# Designing a nanobody against ArsR

The target is ArsR, a bacterial regulatory protein, and the sequence used here may represent just one domain of it.

Target sequence: MQNPAPENLDLILAALGDPARRRAVEFLKDGPRRAGEIAEAAGMSGPAMSRHLRVLRKTRLITEERVEEDARIKLYRLERAPFEALSGWLEEVSAFWGDSLQALKAHAESVVREEKGAGKSPPVRAARRSGP

Starting nanobody: QVQLQESGGGLVQAGGSLRLSCAASGSISSMLAMDWDRQAPGKQRELVATITSDGSTNYADSVKGRFTISRDNAKNTVYLQMNSLKPEDTAVYYCNALELSSGYDEKEYWGQGTQVTVSS

Co-folded model of the target and the binder:
């Protein structure tokens, strides 16, 4: 098991590893749906889709709610937090490539400005950016 | 290959309590989630309670406040404490586990089920 992946990311990645589950998520972006609606949209049988919806629910990517007028009807809705967590992780990982070069450039420019300012003010230690 | 065995079902009077156990033949510490589901005669199977690897729990609205899921990794066992039982809780209760194997292939394990009958 590779560190430092959080346990929540493991659940999210397990859930999204299957194309049918990714397709189910796509249909749920526009609002709550019944299992049969999701199955039909994904071209799957009801039982097959129900197994995928269980995995999505167990991994907390979706929640179920009941229709107020008929509690026997279950609707499935996306949870936002897992997708925000995944997005944050992807941004963190990808920052080393193109965006990391921009961050490095901005840092280098900030250090240069501090050095020039030191000629007119008391010297700002190089640790201004790395602390006192 | 993990096998799940439920126990603790039976006949109980309304208002009573029952504790279900789900013993696993292998380690449960690696399971991403473990559940209790139930199926009443003529009805679809429904998710009752879930405990995830980080210890978070979730419950069906119909059992919130009455049922508690817990796990004991040292004993490889998951429990469902059922209090304030109602006749509508009558069902076969199934244990389920979701495991992420190498390469993110998931495996799902089901127990055989244990009958819970709540009389009025």
């Amino acid at each position: 098991m590779q560190n430092p992946a959080p346990e929540n990311l493991d659940l999210i990645l397990a859930a999204l590893g299957d194309p049918a589950r990714r397709r189910a998520v796509e249909f749920l972006k526009d609002g709550p749906r019944r299992a049969g609606e999701i199955a039909e949209a994904a071209g799957m049988s009801g039982p097959a889709m129900s197994r995928h919806l269980r995995v999505l629910r167990k991994t907390r990517l979706i929640t179920e709610e009941r229709v107020e007028e008929d509690a026997r009807i279950k609707l499935y809705r996306l949870e936002r937090a897992p997708f925000e967590a995944l997005s944050g992780w992807l941004e963190e990982v990808s920052a080393f490539w193109g965006d990391s070069l921009q961050a490095l450039k901005a840092h280098a420019e900030s250090v240069v400005r501090e050095e020039k300012g030191a000629g007119k003010s008391p010297p700002v230690r190089a640790a201004r950016r790395s602390g006192p | 290959q993990v096998q799940l065995q439920e126990s603790g079902g039976g006949l109980v009077q309304a208002g009573g309590s029952l504790r279900l156990s789900c013993a696993a033949s292998g380690s449960i510490s690696s399971m991403l989630a473990m559940d209790w589901d139930r199926q009443a005669p003529g009805k679809q199977r429904e998710l009752v309670a879930t405990i995830t690897s980080d210890g978070s729990t979730n419950y069906a609205d119909s059992v919130k406040g009455r049922f508690t899921i817990s796990r004991d990794n040292a004993k490889n066992t998951v429990y469902l404490q059922m209090n304030s039982l109602k006749p509508e809780d009558t069902a076969v209760y199934y244990c389920n586990a979701l495991e992420l194997s190498s390469g993110y292939d998931e495996k799902e394990y089901w127990g055989q089920g244990t009958q819970v009958t709540v009389s009025s």

The site is largely helical, with a hydrophobic patch at target Leu11 and Ala14 and a basic stretch from Arg51 to Arg60. Numbering runs sequentially along each chain, not by an antibody scheme. Every structure and binding effect described here is computed, not measured.

Each trial makes replacements in the nanobody and is compared with the parent, the best design up to that point.

## CDR3 near the target's Arg21

Q: What does E106S do to the starting design?

A: Predicted affinity rises. Binder Glu106 forms a salt bridge with target Arg21 but also lies near the like charge of target Asp18. Ser106 only grazes target Arg51 and Val55. Elsewhere, binder Leu98 gains packing on target Lys58, while binder Tyr104 meets target Gly17 and makes a backbone hydrogen bond to Arg21. Relief from repulsion and these new contacts probably outweigh the lost bridge. E106S is carried forward.

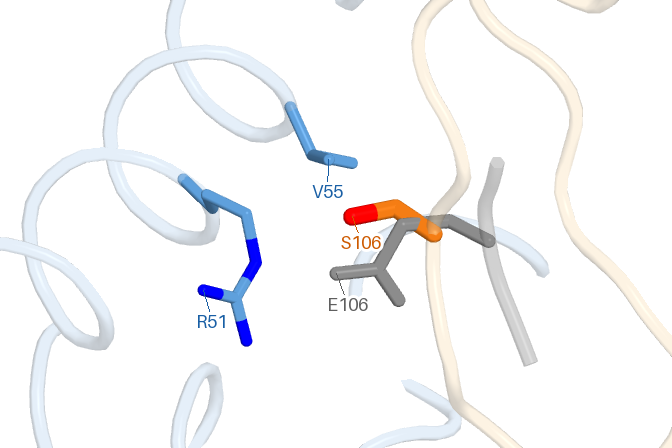
E106S near target Arg51 and Val55, with the old side chain gray, the new one orange and target residues blue. The close-ups each come from a single predicted structure, whose polar contacts are dashed; only those that persist from model to model count as bonds in the text.

## CDR2 and CDR3 around Leu11 and Ala14

Q: How does D54E+N58D fare in CDR2?

A: It lowers predicted affinity, and the parent stays. Binder Asp54 hydrogen-bonds to target Asn8 and rests against Asn8 and Leu11, while binder Asn58 brushes target Arg60. The variant has no reliable pose, so contacts cannot show which replacement is responsible.

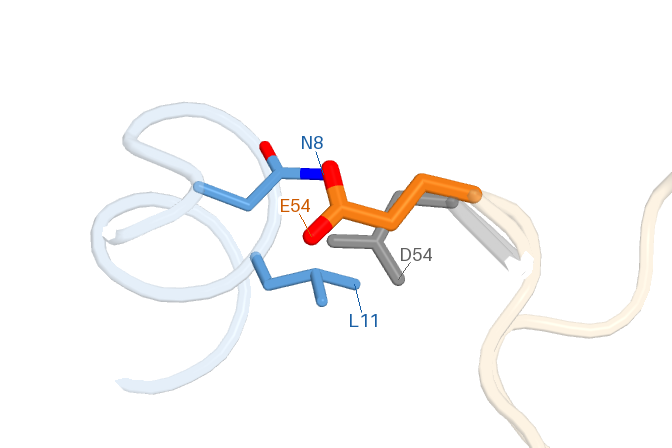
D54E overlaid on the parent's pose, with target Asn8 and Leu11.

Q: What follows from L100D in CDR3?

A: Predicted affinity falls, so it is dropped. Binder Leu100 packs against target Ala14, which Asp100 hardly reaches. Binder Leu32 also loses target Thr59, and Tyr104 loses its hydrogen bond to target Arg21. A short, charged side chain is probably a poor partner for this nonpolar spot.

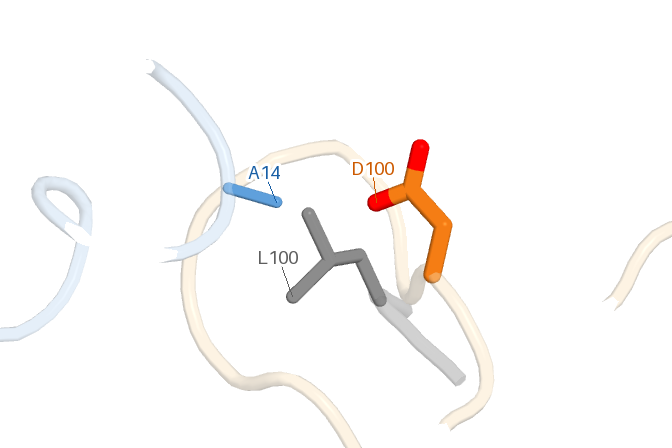
L100D beside target Ala14, with the old binder overlaid on the new pose.

Q: What about D54M+L100D?

A: The fall in predicted affinity is large, and no dependable pose emerges. Methionine cannot reproduce binder Asp54's hydrogen bond to target Asn8, and Leu100 is no longer there to cover target Ala14. Since L100D alone costs less, D54M may add to the damage. Neither is kept.

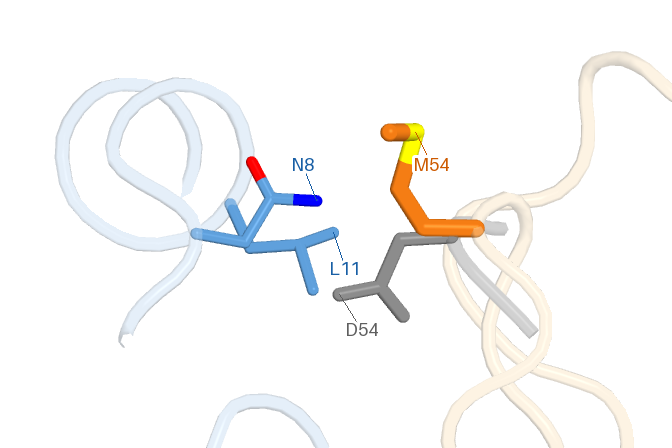
D54M overlaid on the parent's pose, with target Asn8 and Leu11.

## CDR2 and its neighbors at Lys58 and Arg60

Q: What happens with T52W?

A: Predicted affinity rises, and this becomes the parent. Binder Thr52 lies against target Leu11, whereas Trp52 hydrogen-bonds to the backbone of target Lys58 and packs on Arg60. The indole ring suits both jobs, having an NH donor and a broad face.

The pose shifts too. Binder Asp35 gains a salt bridge, and Thr50 a hydrogen bond, with target Arg57. Binder Tyr104 loses its bond to target Arg21, but binder Asp105 escapes the like charge of target Asp18. The benefit may come from this whole rearrangement.

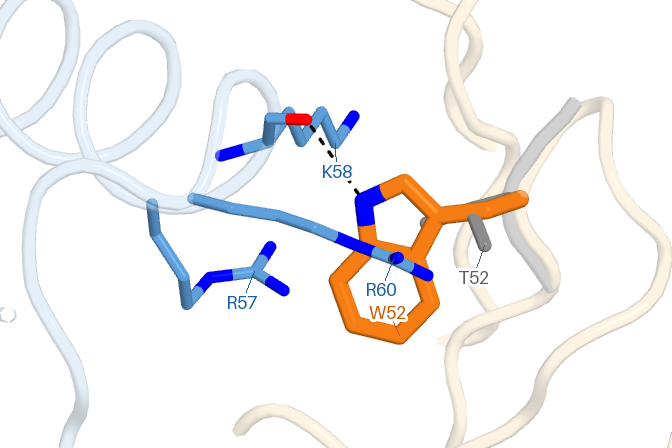
T52W with target Arg57, Lys58 and Arg60, the old binder overlaid on the new pose.

Q: How does S56T compare?

A: Predicted affinity is essentially unchanged, so the parent stays. Binder Ser56 hydrogen-bonds to target Arg60, while Thr56, with its extra methyl group, packs against it instead. One contact seems to be worth about as much as the other.

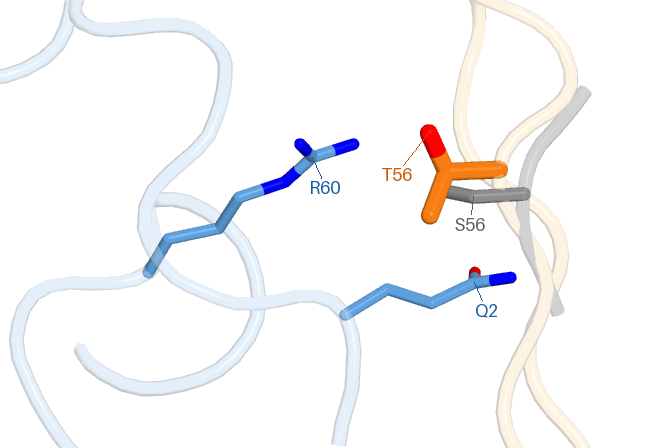
S56T with target Gln2 and Arg60.

Q: What comes of A33W+W52A?

A: Predicted affinity falls steeply, with no trustworthy pose, and the pair is discarded. In the parent, binder Ala33 in CDR1 sits against target Lys58, where a tryptophan may not fit. Alanine at 52 lacks the ring that engages the Lys58 backbone and Arg60. Either could account for the loss.

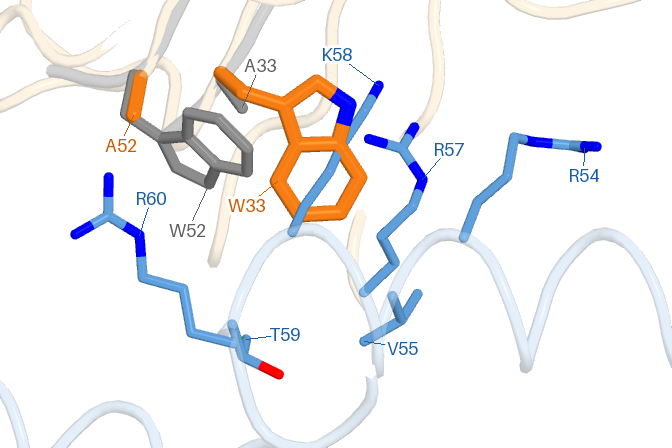
A33W+W52A overlaid on the parent's pose, with target Arg54, Val55 and Arg57 through Arg60.

## CDR3 and CDR2 across the site

Q: What is the effect of L98V+L100N?

A: A large fall in predicted affinity rules it out. Binder Leu98 packs on target Val55 and Lys58, and Leu100 on target Leu11 and Ala14. Valine is shorter and asparagine polar, so both could weaken this hydrophobic contact. The variant's pose is too uncertain to confirm that.

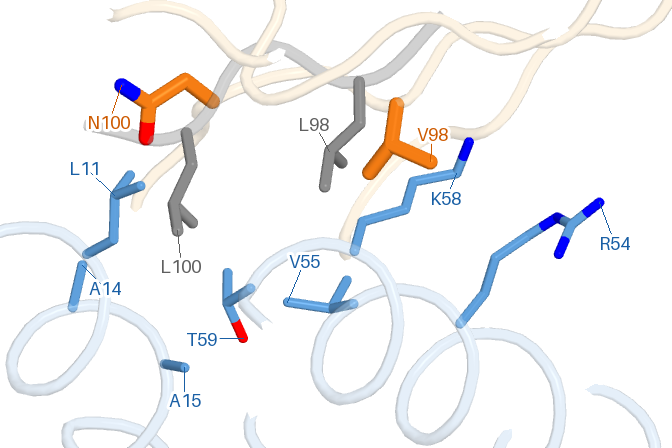
L98V+L100N with target Leu11, Ala14, Ala15, Arg54, Val55, Lys58 and Thr59.

Q: Where does S56N+S101D lead?

A: Predicted affinity falls sharply, and the parent stands. Asn56 makes no consistent contact in place of binder Ser56's hydrogen bond to target Arg60. Binder position 101 has no stable contact before or after. Because Thr56 gives up the same bond without penalty, the contacts do not fully explain this result.

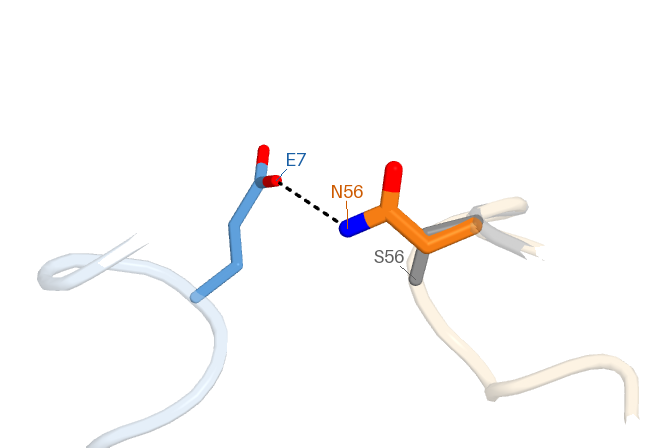
S56N with target Glu7, the old binder overlaid on the new pose.

## CDR1 and the other loops along the basic stretch

Q: How does L32I+D35G turn out?

A: Predicted affinity falls, and both are set aside. Binder Leu32 touches target Leu11, Lys58 and Thr59, but Ile32 keeps only Leu11. Glycine gives up binder Asp35's salt bridges to target Arg57 and Lys58. The pose moves, and binder Thr50 loses its hydrogen bond to Arg57. The missing charge is a plausible cause, though the replacements are not tested separately.

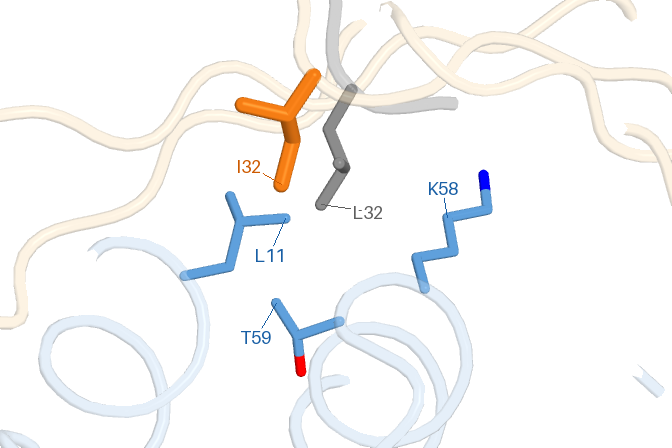
L32I with target Leu11, Lys58 and Thr59.

Q: What does D35S+L100V bring?

A: It brings a steep fall in predicted affinity and no credible pose, so it is not kept. Serine lacks the charge that pairs binder Asp35 with target Arg57 and Lys58. Valine has less reach than Leu100 toward target Leu11 and Ala14. Their separate effects are unknown.

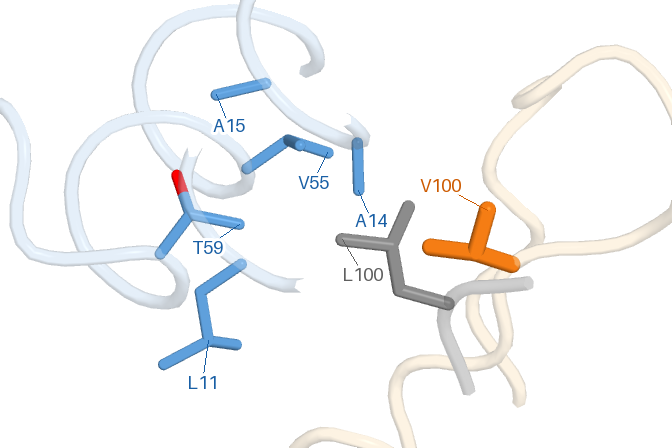
L100V with target Leu11, Ala14, Ala15, Val55 and Thr59.

Q: And D35N+S56N?

A: Predicted affinity falls far below the parent's, which remains in place. No pose is reliable. Asparagine is close to binder Asp35 in shape but cannot form its salt bridges to target Arg57 and Lys58. That suggests charge matters, yet S56N, which removes the hydroxyl bonded to target Arg60, also appears in an earlier steep fall.

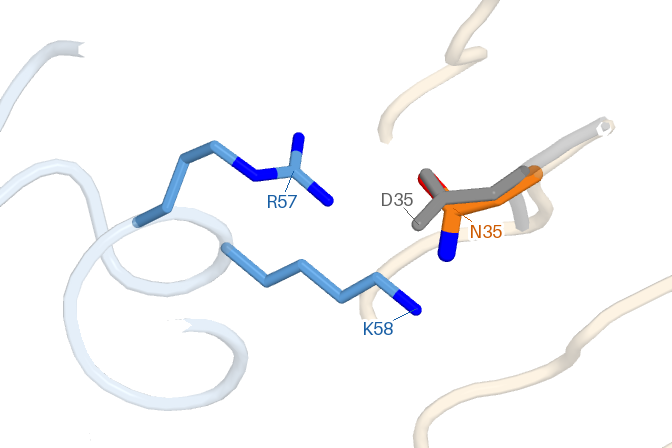
D35N overlaid on the parent's pose, with target Arg57 and Lys58.

Q: What results from D54E+E99R?

A: Predicted affinity rises, and both are carried forward. Binder Asp54 now has a salt bridge to target Arg60, which Glu54 preserves. Neither glutamate nor arginine at binder position 99 contacts the target consistently, so the contacts leave the gain unexplained. The earlier fall with D54E involves a different partner replacement and a parent in which position 54 faces target Asn8.

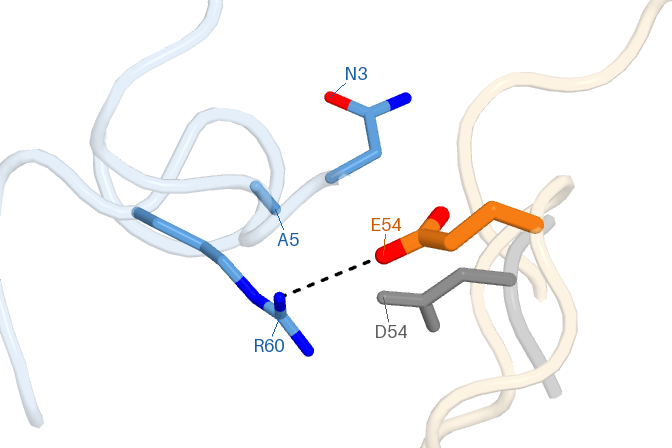
D54E with target Asn3, Ala5 and Arg60.

Q: What does D35P do?

A: Predicted affinity falls heavily, and the variant, which has no dependable pose, is dropped. This replacement isolates position 35, where the binder's aspartate bridges target Arg57 and Lys58. Proline may also distort the backbone, but lost charge is common to every variant tried here.

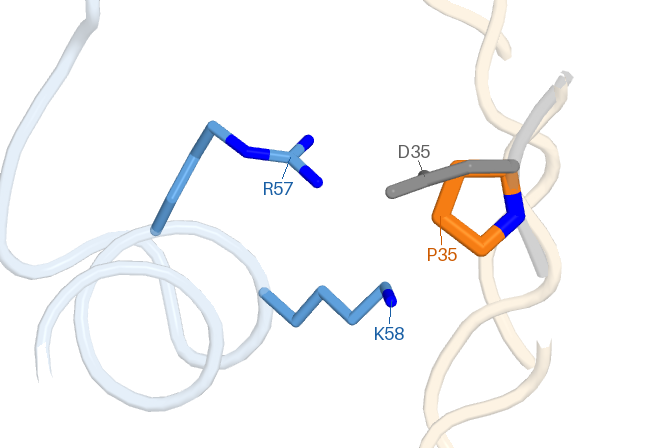
D35P overlaid on the parent's pose, with target Arg57 and Lys58.

Q: How does L32V+Y104L perform?

A: Predicted affinity rises, and both are kept. Binder Val32 retains target Leu11 but lets go of Lys58 and Thr59. Binder Tyr104 packs on target Leu13 and Ala14, whereas Leu104 has no lasting contact. These losses do not explain the gain, and neither replacement can be credited alone. Val32 sheds the same contacts as Ile32, which points toward D35G as the cause of that earlier fall.

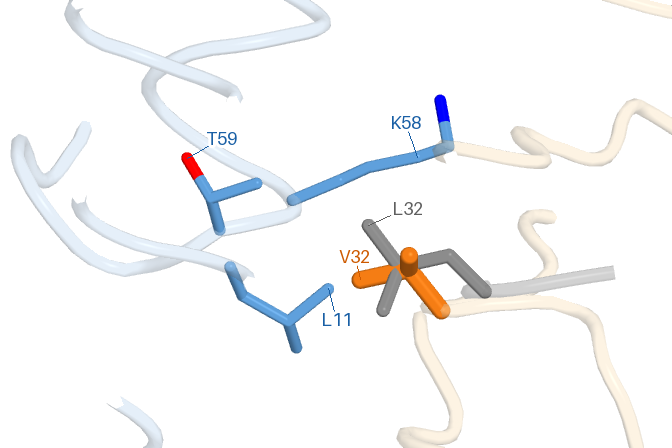
L32V with target Leu11, Lys58 and Thr59.

## The resulting design

The best design carries L32V+T52W+D54E+E99R+Y104L+E106S. Its predicted affinity is far above the starting nanobody's, and the modelled interface is moderately confident.

Final nanobody: QVQLQESGGGLVQAGGSLRLSCAASGSISSMVAMDWDRQAPGKQRELVATIWSEGSTNYADSVKGRFTISRDNAKNTVYLQMNSLKPEDTAVYYCNALRLSSGLDSKEYWGQGTQVTVSS

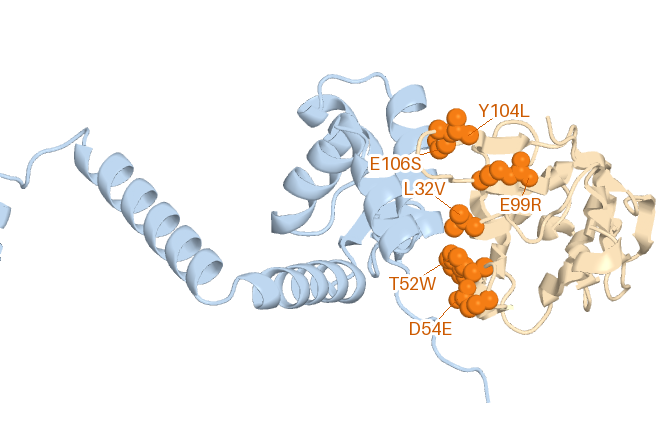
The final complex, with the target pale blue, the binder pale orange and side chains that differ from the start as orange spheres.

## What this target wants from a binder

The predictions favor acidic and hydrogen-bonding partners for the target's basic stretch. Binder Asp35 pairs with Arg57 and Lys58, supported by hydrogen bonds from binder Thr50 and Asn96. Around target Arg60, they favor tryptophan at binder position 52, an acid at 54, and serine or threonine at 56. Binder Glu108 and Trp110 engage target Arg54, and binder Leu47 rests on Arg57, though none of these three is varied.

For the nonpolar surface, the predictions favor leucines at binder positions 98 and 100, covering target Val55, Leu11 and Ala14, with a hydrophobic residue such as valine at 32. Small, neutral serine is preferred to glutamate at 106.

They argue against removing the charge at 35 or placing aspartate at 100. Shorter side chains at 98 and 100, bulk at 33 and asparagine at 56 also look unfavorable, although that evidence comes mostly from paired replacements.